# Side-chain swaps in a minibinder against S-adenosylmethionine synthetase

The target is bacterial S-adenosylmethionine synthetase, possibly a single domain of it.

Target sequence: MSAQDRHVILLVSQWCPTCPHADALWRKLQEEYGFKYEVLDIATPEGRYWVNKLMVRSVPSSVVDGKLAFVGVPEEGEARQVIEQGVQTG

Starting binder sequence: SLKEYFKELKKYVKKFAKENGLSEEVTKVALEMADEGIKMAEKGMMSEKKAKHRGKFITFFVKNAAEMAKEEAAS

This is the structural model for those sequences.
Amino acid sequence: MSAQDRHVILLVSQWCPTCPHADALWRKLQEEYGFKYEVLDIATPEGRYWVNKLMVRSVPSSVVDGKLAFVGVPEEGEARQVIEQGVQTG
Amino acid sequence: SLKEYFKELKKYVKKFAKENGLSEEVTKVALEMADEGIKMAEKGMMSEKKAKHRGKFITFFVKNAAEMAKEEAAS
């Protein structure tokens, strides 16, 4: 699966002061890699679904290809690795 | 104090979980989030802004779990 086929969801809230920093990081990488990117407020139905399904403990959190990849603002190098290689299992 | 804020939040989580029949897994996770807040406050690593942010998420987390359980039961 190539980087442009990834789907990144950033989970955010209105009371999240660090969420804009995570958004800026993912938008930068989206320009470079071309993956699908959505920002979902946890108060929306789809956002609530992901919080419950993945037992999300904080915002911002990054969901990549349906898996919880990052909690908090990601480090750029780690985010690049996930986009290039996918969420690692084990 | 910030530690006392999280201790009161733990009391809220336990009461809410009992009243709403939350799973032990959900309850444990919410309590762990509050305990982490206490540990950070003890280390001087917690600001009032960070504490409010964490507390709002913990409250949302338990309320969302209760709402999702009701929606599944109604389907």

All structures, and all gains, losses and neutral effects described here, are computed estimates rather than measurements.

## Trial 1. K56D and M68Q

K56D with M68Q: a better binder, by prediction. Both sit in binder helix 3. K56 lies against target W15, whereas D56 has no lasting contact. M68 meets target R48 and N52, and Q68 keeps only N52. Binder K49 and H53 also lose target P17, and binder F57 loses target V59. These losses do not explain the gain, and neither swap can take the credit alone. Both are carried forward.

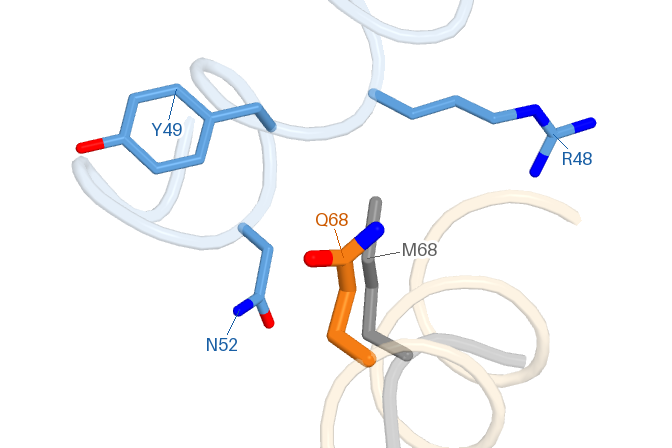
M68Q near target R48, Y49 and N52, with the old side chain gray, the new one orange and target residues blue. Throughout, dashed lines are the polar contacts of just the one model drawn; the text follows the consensus of the predictions, so the two can differ.

## Trial 2. V26I and V29M

Together, V26I and V29M are predicted to weaken the interaction greatly. In helix 2, V26 rests against target M55 and V29 against target R57. With the larger residues, the complex cannot be modelled reliably. Crowding is plausible, but either swap could be responsible, and both are dropped.

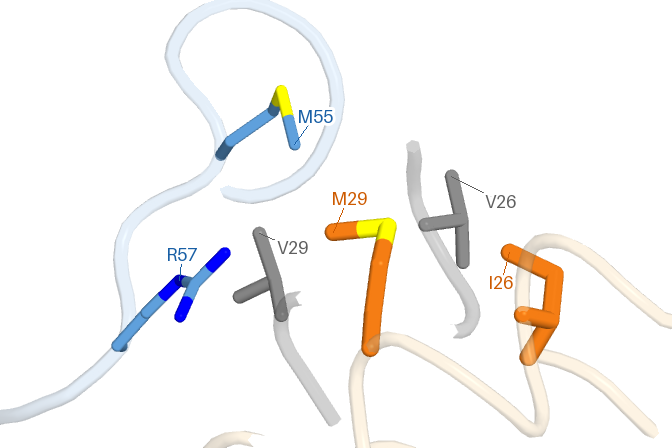
V29M and V26I beside target M55 and R57.

## Trial 3. K49E

With K49E, predicted binding gets better. K49, in helix 3, has no persistent target contact, while E49 lies against target W15. Glutamate can offer its methylene groups to the indole ring and can accept a hydrogen bond, which may suit this site better than lysine's positive tip. E49 joins the best design so far.

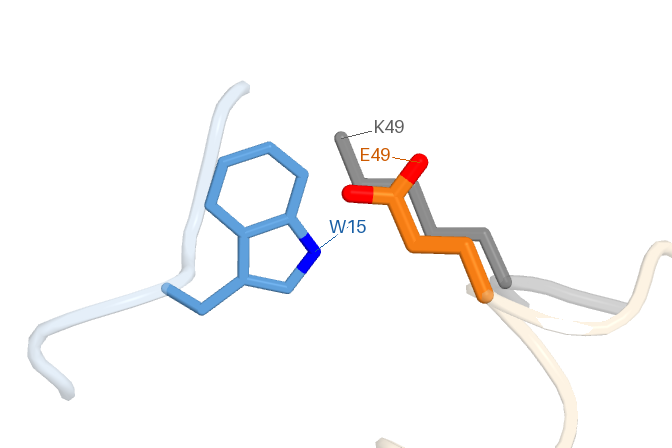
K49E beside target W15.

## Trial 4. V26I

Carrying V26I alone, the binder is predicted to be weaker than the best design so far. Isoleucine touches target M55 just as valine does, so its extra carbon gains no new partner and may strain a snug fit. The loss is milder than in trial 2, hinting that V29M contributed there, although the backgrounds differ. V26 stays.

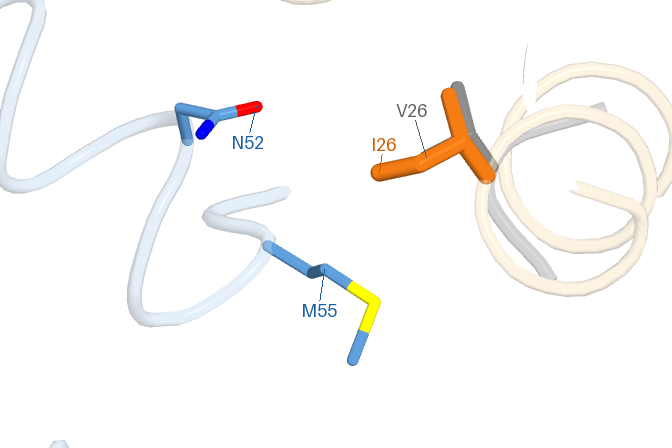
V26I near target N52 and M55.

## Trial 5. Q68M

Q68M: a worse binder in the model. Restoring methionine regains the contact with target R48 and keeps the one with N52, so a wider contact is not necessarily a better one. An amide may suit these polar neighbours better than a hydrophobic side chain. Q68 is retained, and this reversal suggests that it contributed in trial 1.

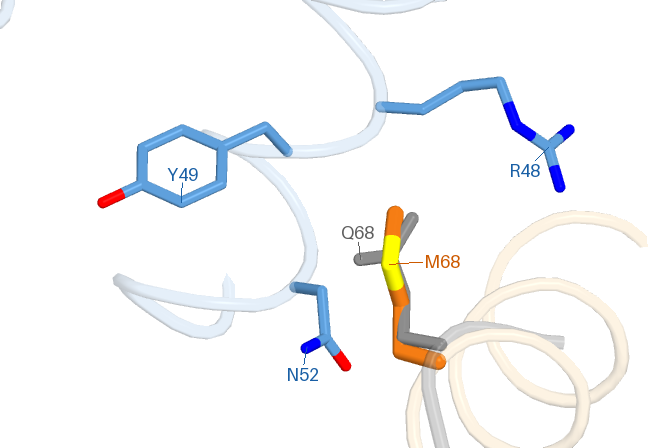
Q68M near target R48, Y49 and N52.

## Trial 6. E32Q

The E32Q swap leaves the predicted interaction about the same. E32, in helix 2, forms a salt bridge with target R57, and Q32 replaces it with a hydrogen bond. A neutral acceptor thus appears to serve the arginine about as well as a carboxylate. With no clear gain, E32 stays.

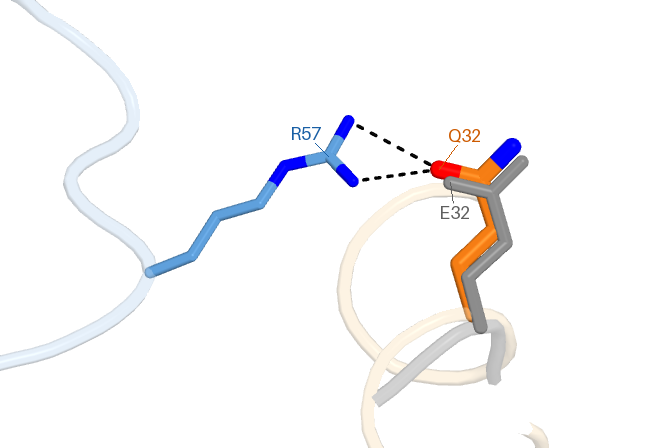
E32Q beside target R57.

## Trial 7. V26W and A65L

For V26W with A65L, predicted binding gets far worse. V26 contacts target M55, and A65, in helix 3, only grazes target N52. Both replacements add considerable bulk, and no dependable bound arrangement emerges. Either could obstruct the approach to the target, and neither is kept.

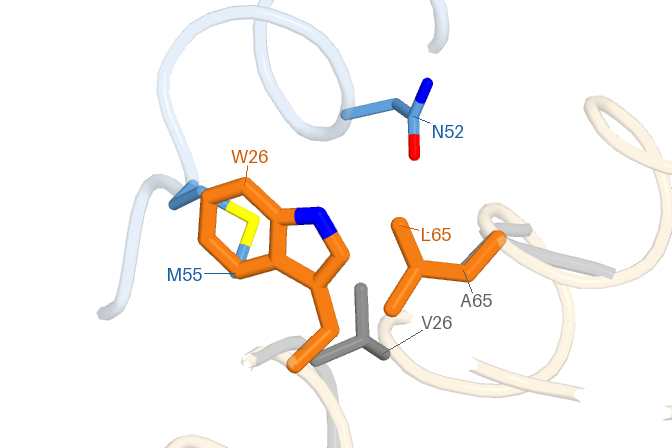
V26W and A65L near target N52 and M55, with the variant laid onto the earlier design's pose.

## Trial 8. M33V

Carrying M33V, the binder is expected to be much weaker than the best design so far. M33, in helix 2, lies against target R57, and the valine variant has no reliable placement. A long, flexible methionine can follow an arginine side chain, whereas valine may fall short and is also less favorable in a helix. M33 stays.

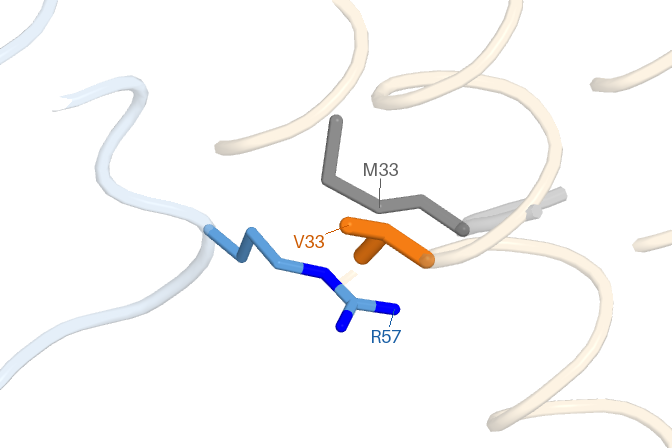
M33V beside target R57.

## Trial 9. H53M

H53M: a worse binder, as computed. H53, in helix 3, both rests against target W15 and hydrogen bonds to it, while M53 merely brushes it. Methionine lacks the flat ring and polar nitrogens of histidine, so hydrophobicity alone seems insufficient here. H53 is retained.

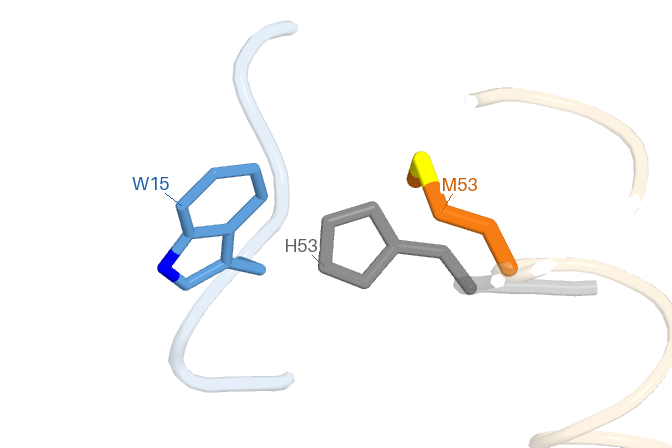
H53M beside target W15.

## Trial 10. E32R

The E32R swap sharply weakens the predicted interaction. The salt bridge from E32 to target R57 is no longer possible, and the binder cannot be placed with confidence. Since neutral glutamine is tolerated, the likely cause is a large positive side chain facing another arginine, more than the missing negative charge. The swap is discarded.

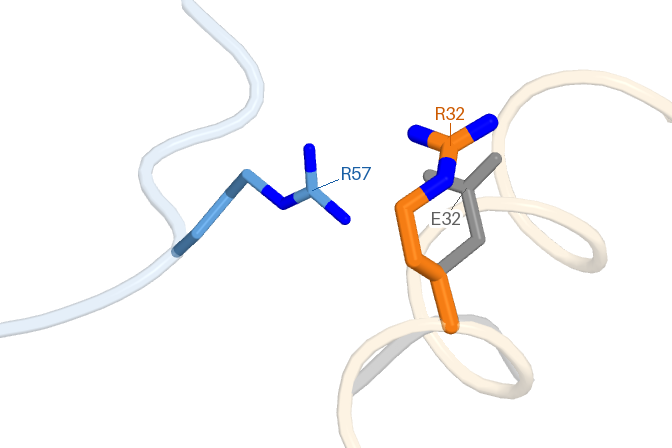
E32R beside target R57, with the variant laid onto the earlier design's pose.

## Trial 11. R54K

With R54K, modelled binding gets better. Neither arginine nor lysine at this helix 3 position contacts the target consistently, and the charge is unchanged. The contacts do not explain the gain, which might arise within the binder itself. K54 is carried forward.

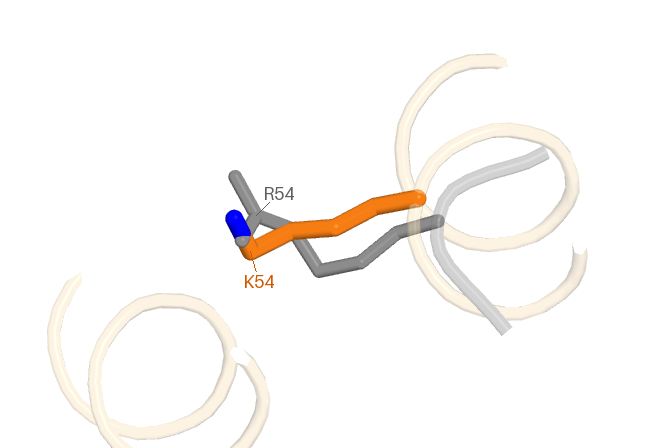
R54K, with no target residue close enough to be drawn.

## Trial 12. V26T and F61L

Carrying V26T and F61L, the binder is predicted to be far weaker than the best design so far. V26 and F61 meet target M55 from helices 2 and 3, respectively, and the variant yields no trustworthy complex. Threonine adds polarity and leucine removes an aromatic ring, so either could spoil the hydrophobic surroundings of the methionine. Both are dropped.

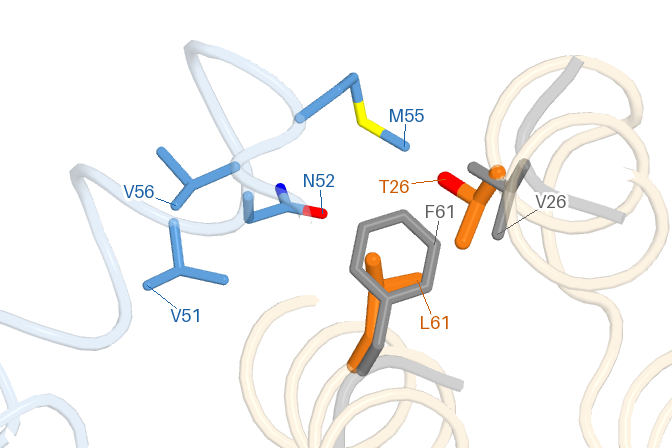
F61L and V26T near target V51, N52, M55 and V56.

## Trial 13. V26W

V26W alone: a far worse binder, by prediction. Valine's contact with target M55 gives way to an uncertain binding mode. This swap could therefore account for trial 7 by itself, leaving the effect of A65L unknown. The loss is plain with isoleucine and large with tryptophan, which suggests limited room. V26 stays.

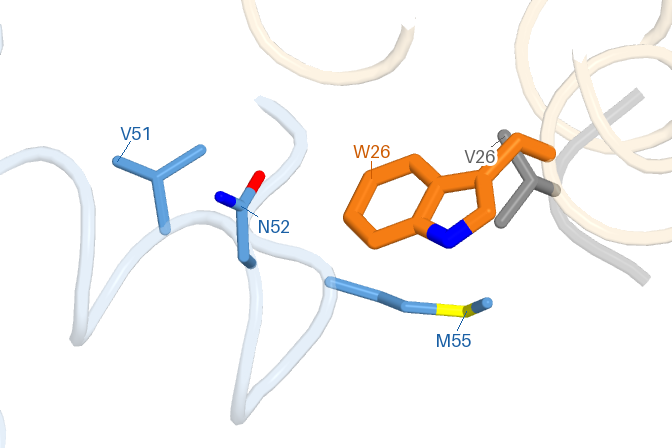
V26W near target V51, N52 and M55.

## Trial 14. V29S and H53E

Together, V29S and H53E greatly weaken the computed interaction. V29 touches target M55 and R57, and H53 touches target W15, but the variant has no well-defined position on the target. Serine removes hydrophobic surface and glutamate removes a ring. Their effects cannot be separated, and neither is kept.

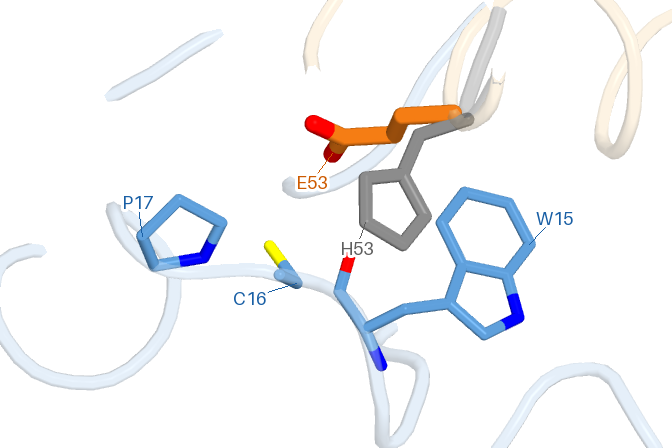
H53E near target W15, C16 and P17, with the variant laid onto the earlier design's pose.

## Trial 15. E67Q

With E67Q, predicted binding stays about where it was. E67, in helix 3, forms a salt bridge with target R48, while Q67 makes no regular contact. The bridge seems to add little, perhaps because water competes for both charges. E67 remains, as the swap brings no clear benefit.

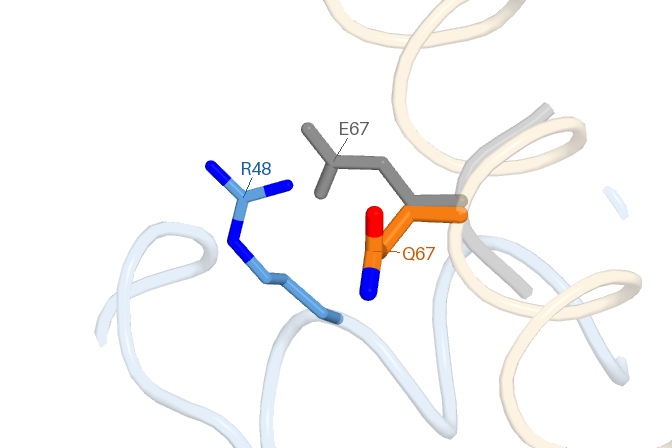
E67Q beside target R48.

## Trial 16. A65T

Carrying A65T, the binder is expected to be much weaker than the best design so far. A65 only skims target N52, yet threonine leaves the complex poorly determined. Its branched side chain may crowd the interface or disturb helix 3, so a light contact need not mean spare room. A65 stays.

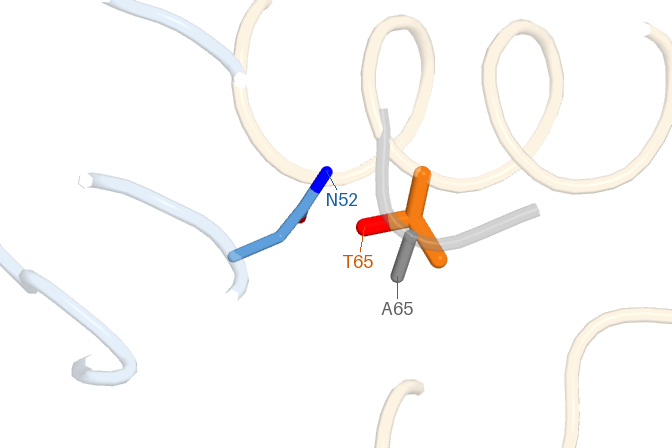
A65T beside target N52.

## Trial 17. K50E

K50E: a better binder in the model. K50, in helix 3, has no stable target contact, and E50 just reaches target W15. So faint a contact hardly explains the gain. As with K49E, reducing the positive charge on this lysine-rich stretch may help. E50 joins the best design so far.

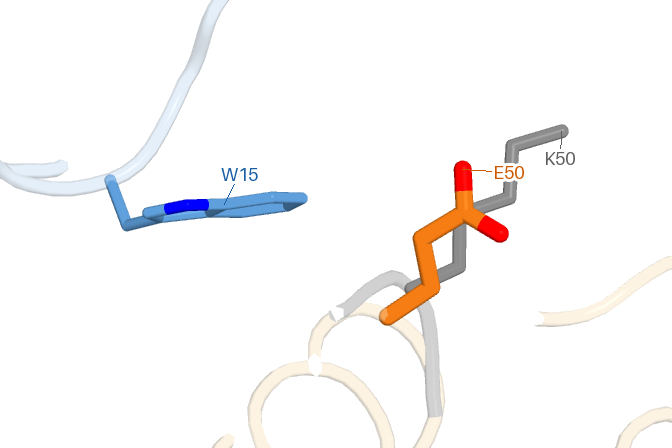
K50E beside target W15.

## Trial 18. F57Q

The F57Q swap severely weakens the predicted interaction. Binder F57, in helix 3, nestles among target loop residues I42, V56, R57 and S58. With glutamine, no convincing complex forms. A flexible amide probably cannot fill this partly hydrophobic site as the phenyl ring does, and F57 is retained.

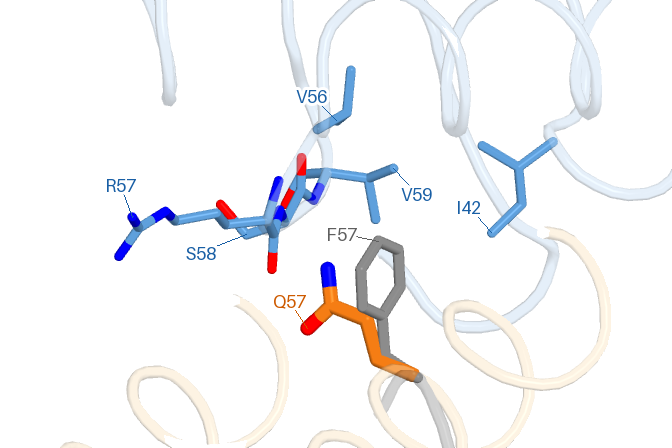
F57Q near target I42, V56, R57, S58 and V59, with the variant laid onto the earlier design's pose.

## Trial 19. H53M

With H53M, now alongside E50 and K54, predicted binding gets far worse. M53 does lie against target W15 this time, but the histidine's hydrogen bond is gone, as is the one from binder E49 to W15. The loss is larger than in trial 9, possibly because histidine also helps to hold the tryptophan in position for E49. H53 stays.

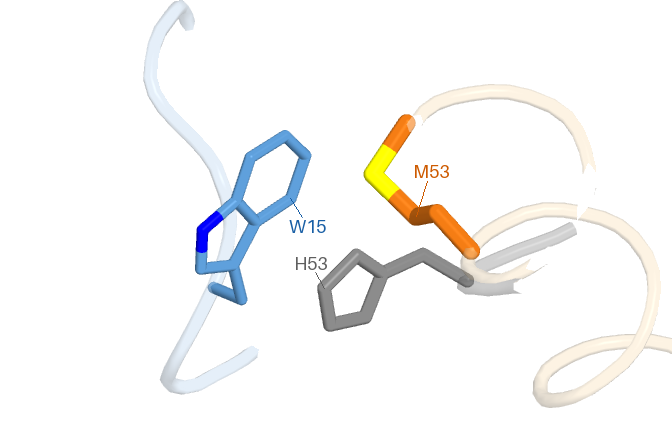
H53M beside target W15.

## The final design and what the target favors

The best design overall is that of trial 17, carrying K49E, K50E, R54K, K56D and M68Q. It is predicted to bind far better than the starting design, with a confidently modelled interface.

Final binder sequence: SLKEYFKELKKYVKKFAKENGLSEEVTKVALEMADEGIKMAEKGMMSEEEAKHKGDFITFFVKNAAEQAKEEAAS

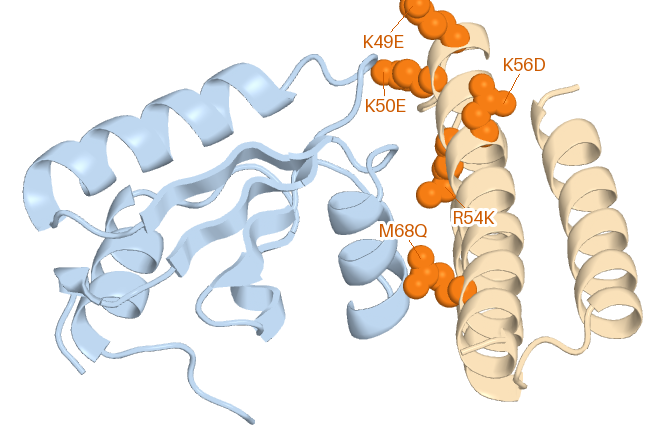
The whole final complex, with the target pale blue, the binder pale orange and side chains that differ from the start as orange spheres.

The predictions favor a closely fitted hydrophobic center. Binder F57 supplies an aromatic ring to target I42 and the V56 to S58 loop. Target M55 meets binder E25, V26 and F61, with a small hydrophobic residue preferred at 26. Binder F60 lies against target I42, R48 and V51, and binder N64 hydrogen bonds to R48, including its backbone. E25, F60, F61 and N64 are never swapped singly, so their individual importance is untested.

Around this center, the predictions favor polar partners. Target R57 is flanked by binder V29 and the long M33, and forms salt bridges with binder E32 and E36, although glutamine also serves at 32. Target W15 is best matched by binder E49 and H53, each providing both contact surface and a hydrogen bond. Near target N52, the binder does best with a small alanine at 65 and glutamine at 68. Binder E50 and K54 are also favored, for reasons the contacts leave unclear.

The changes to avoid in the binder, according to these predictions, are added bulk at 26 or 65, a positive charge at 32, a short branched residue at 33, methionine at 53 or 68, and a polar replacement for the ring at 57.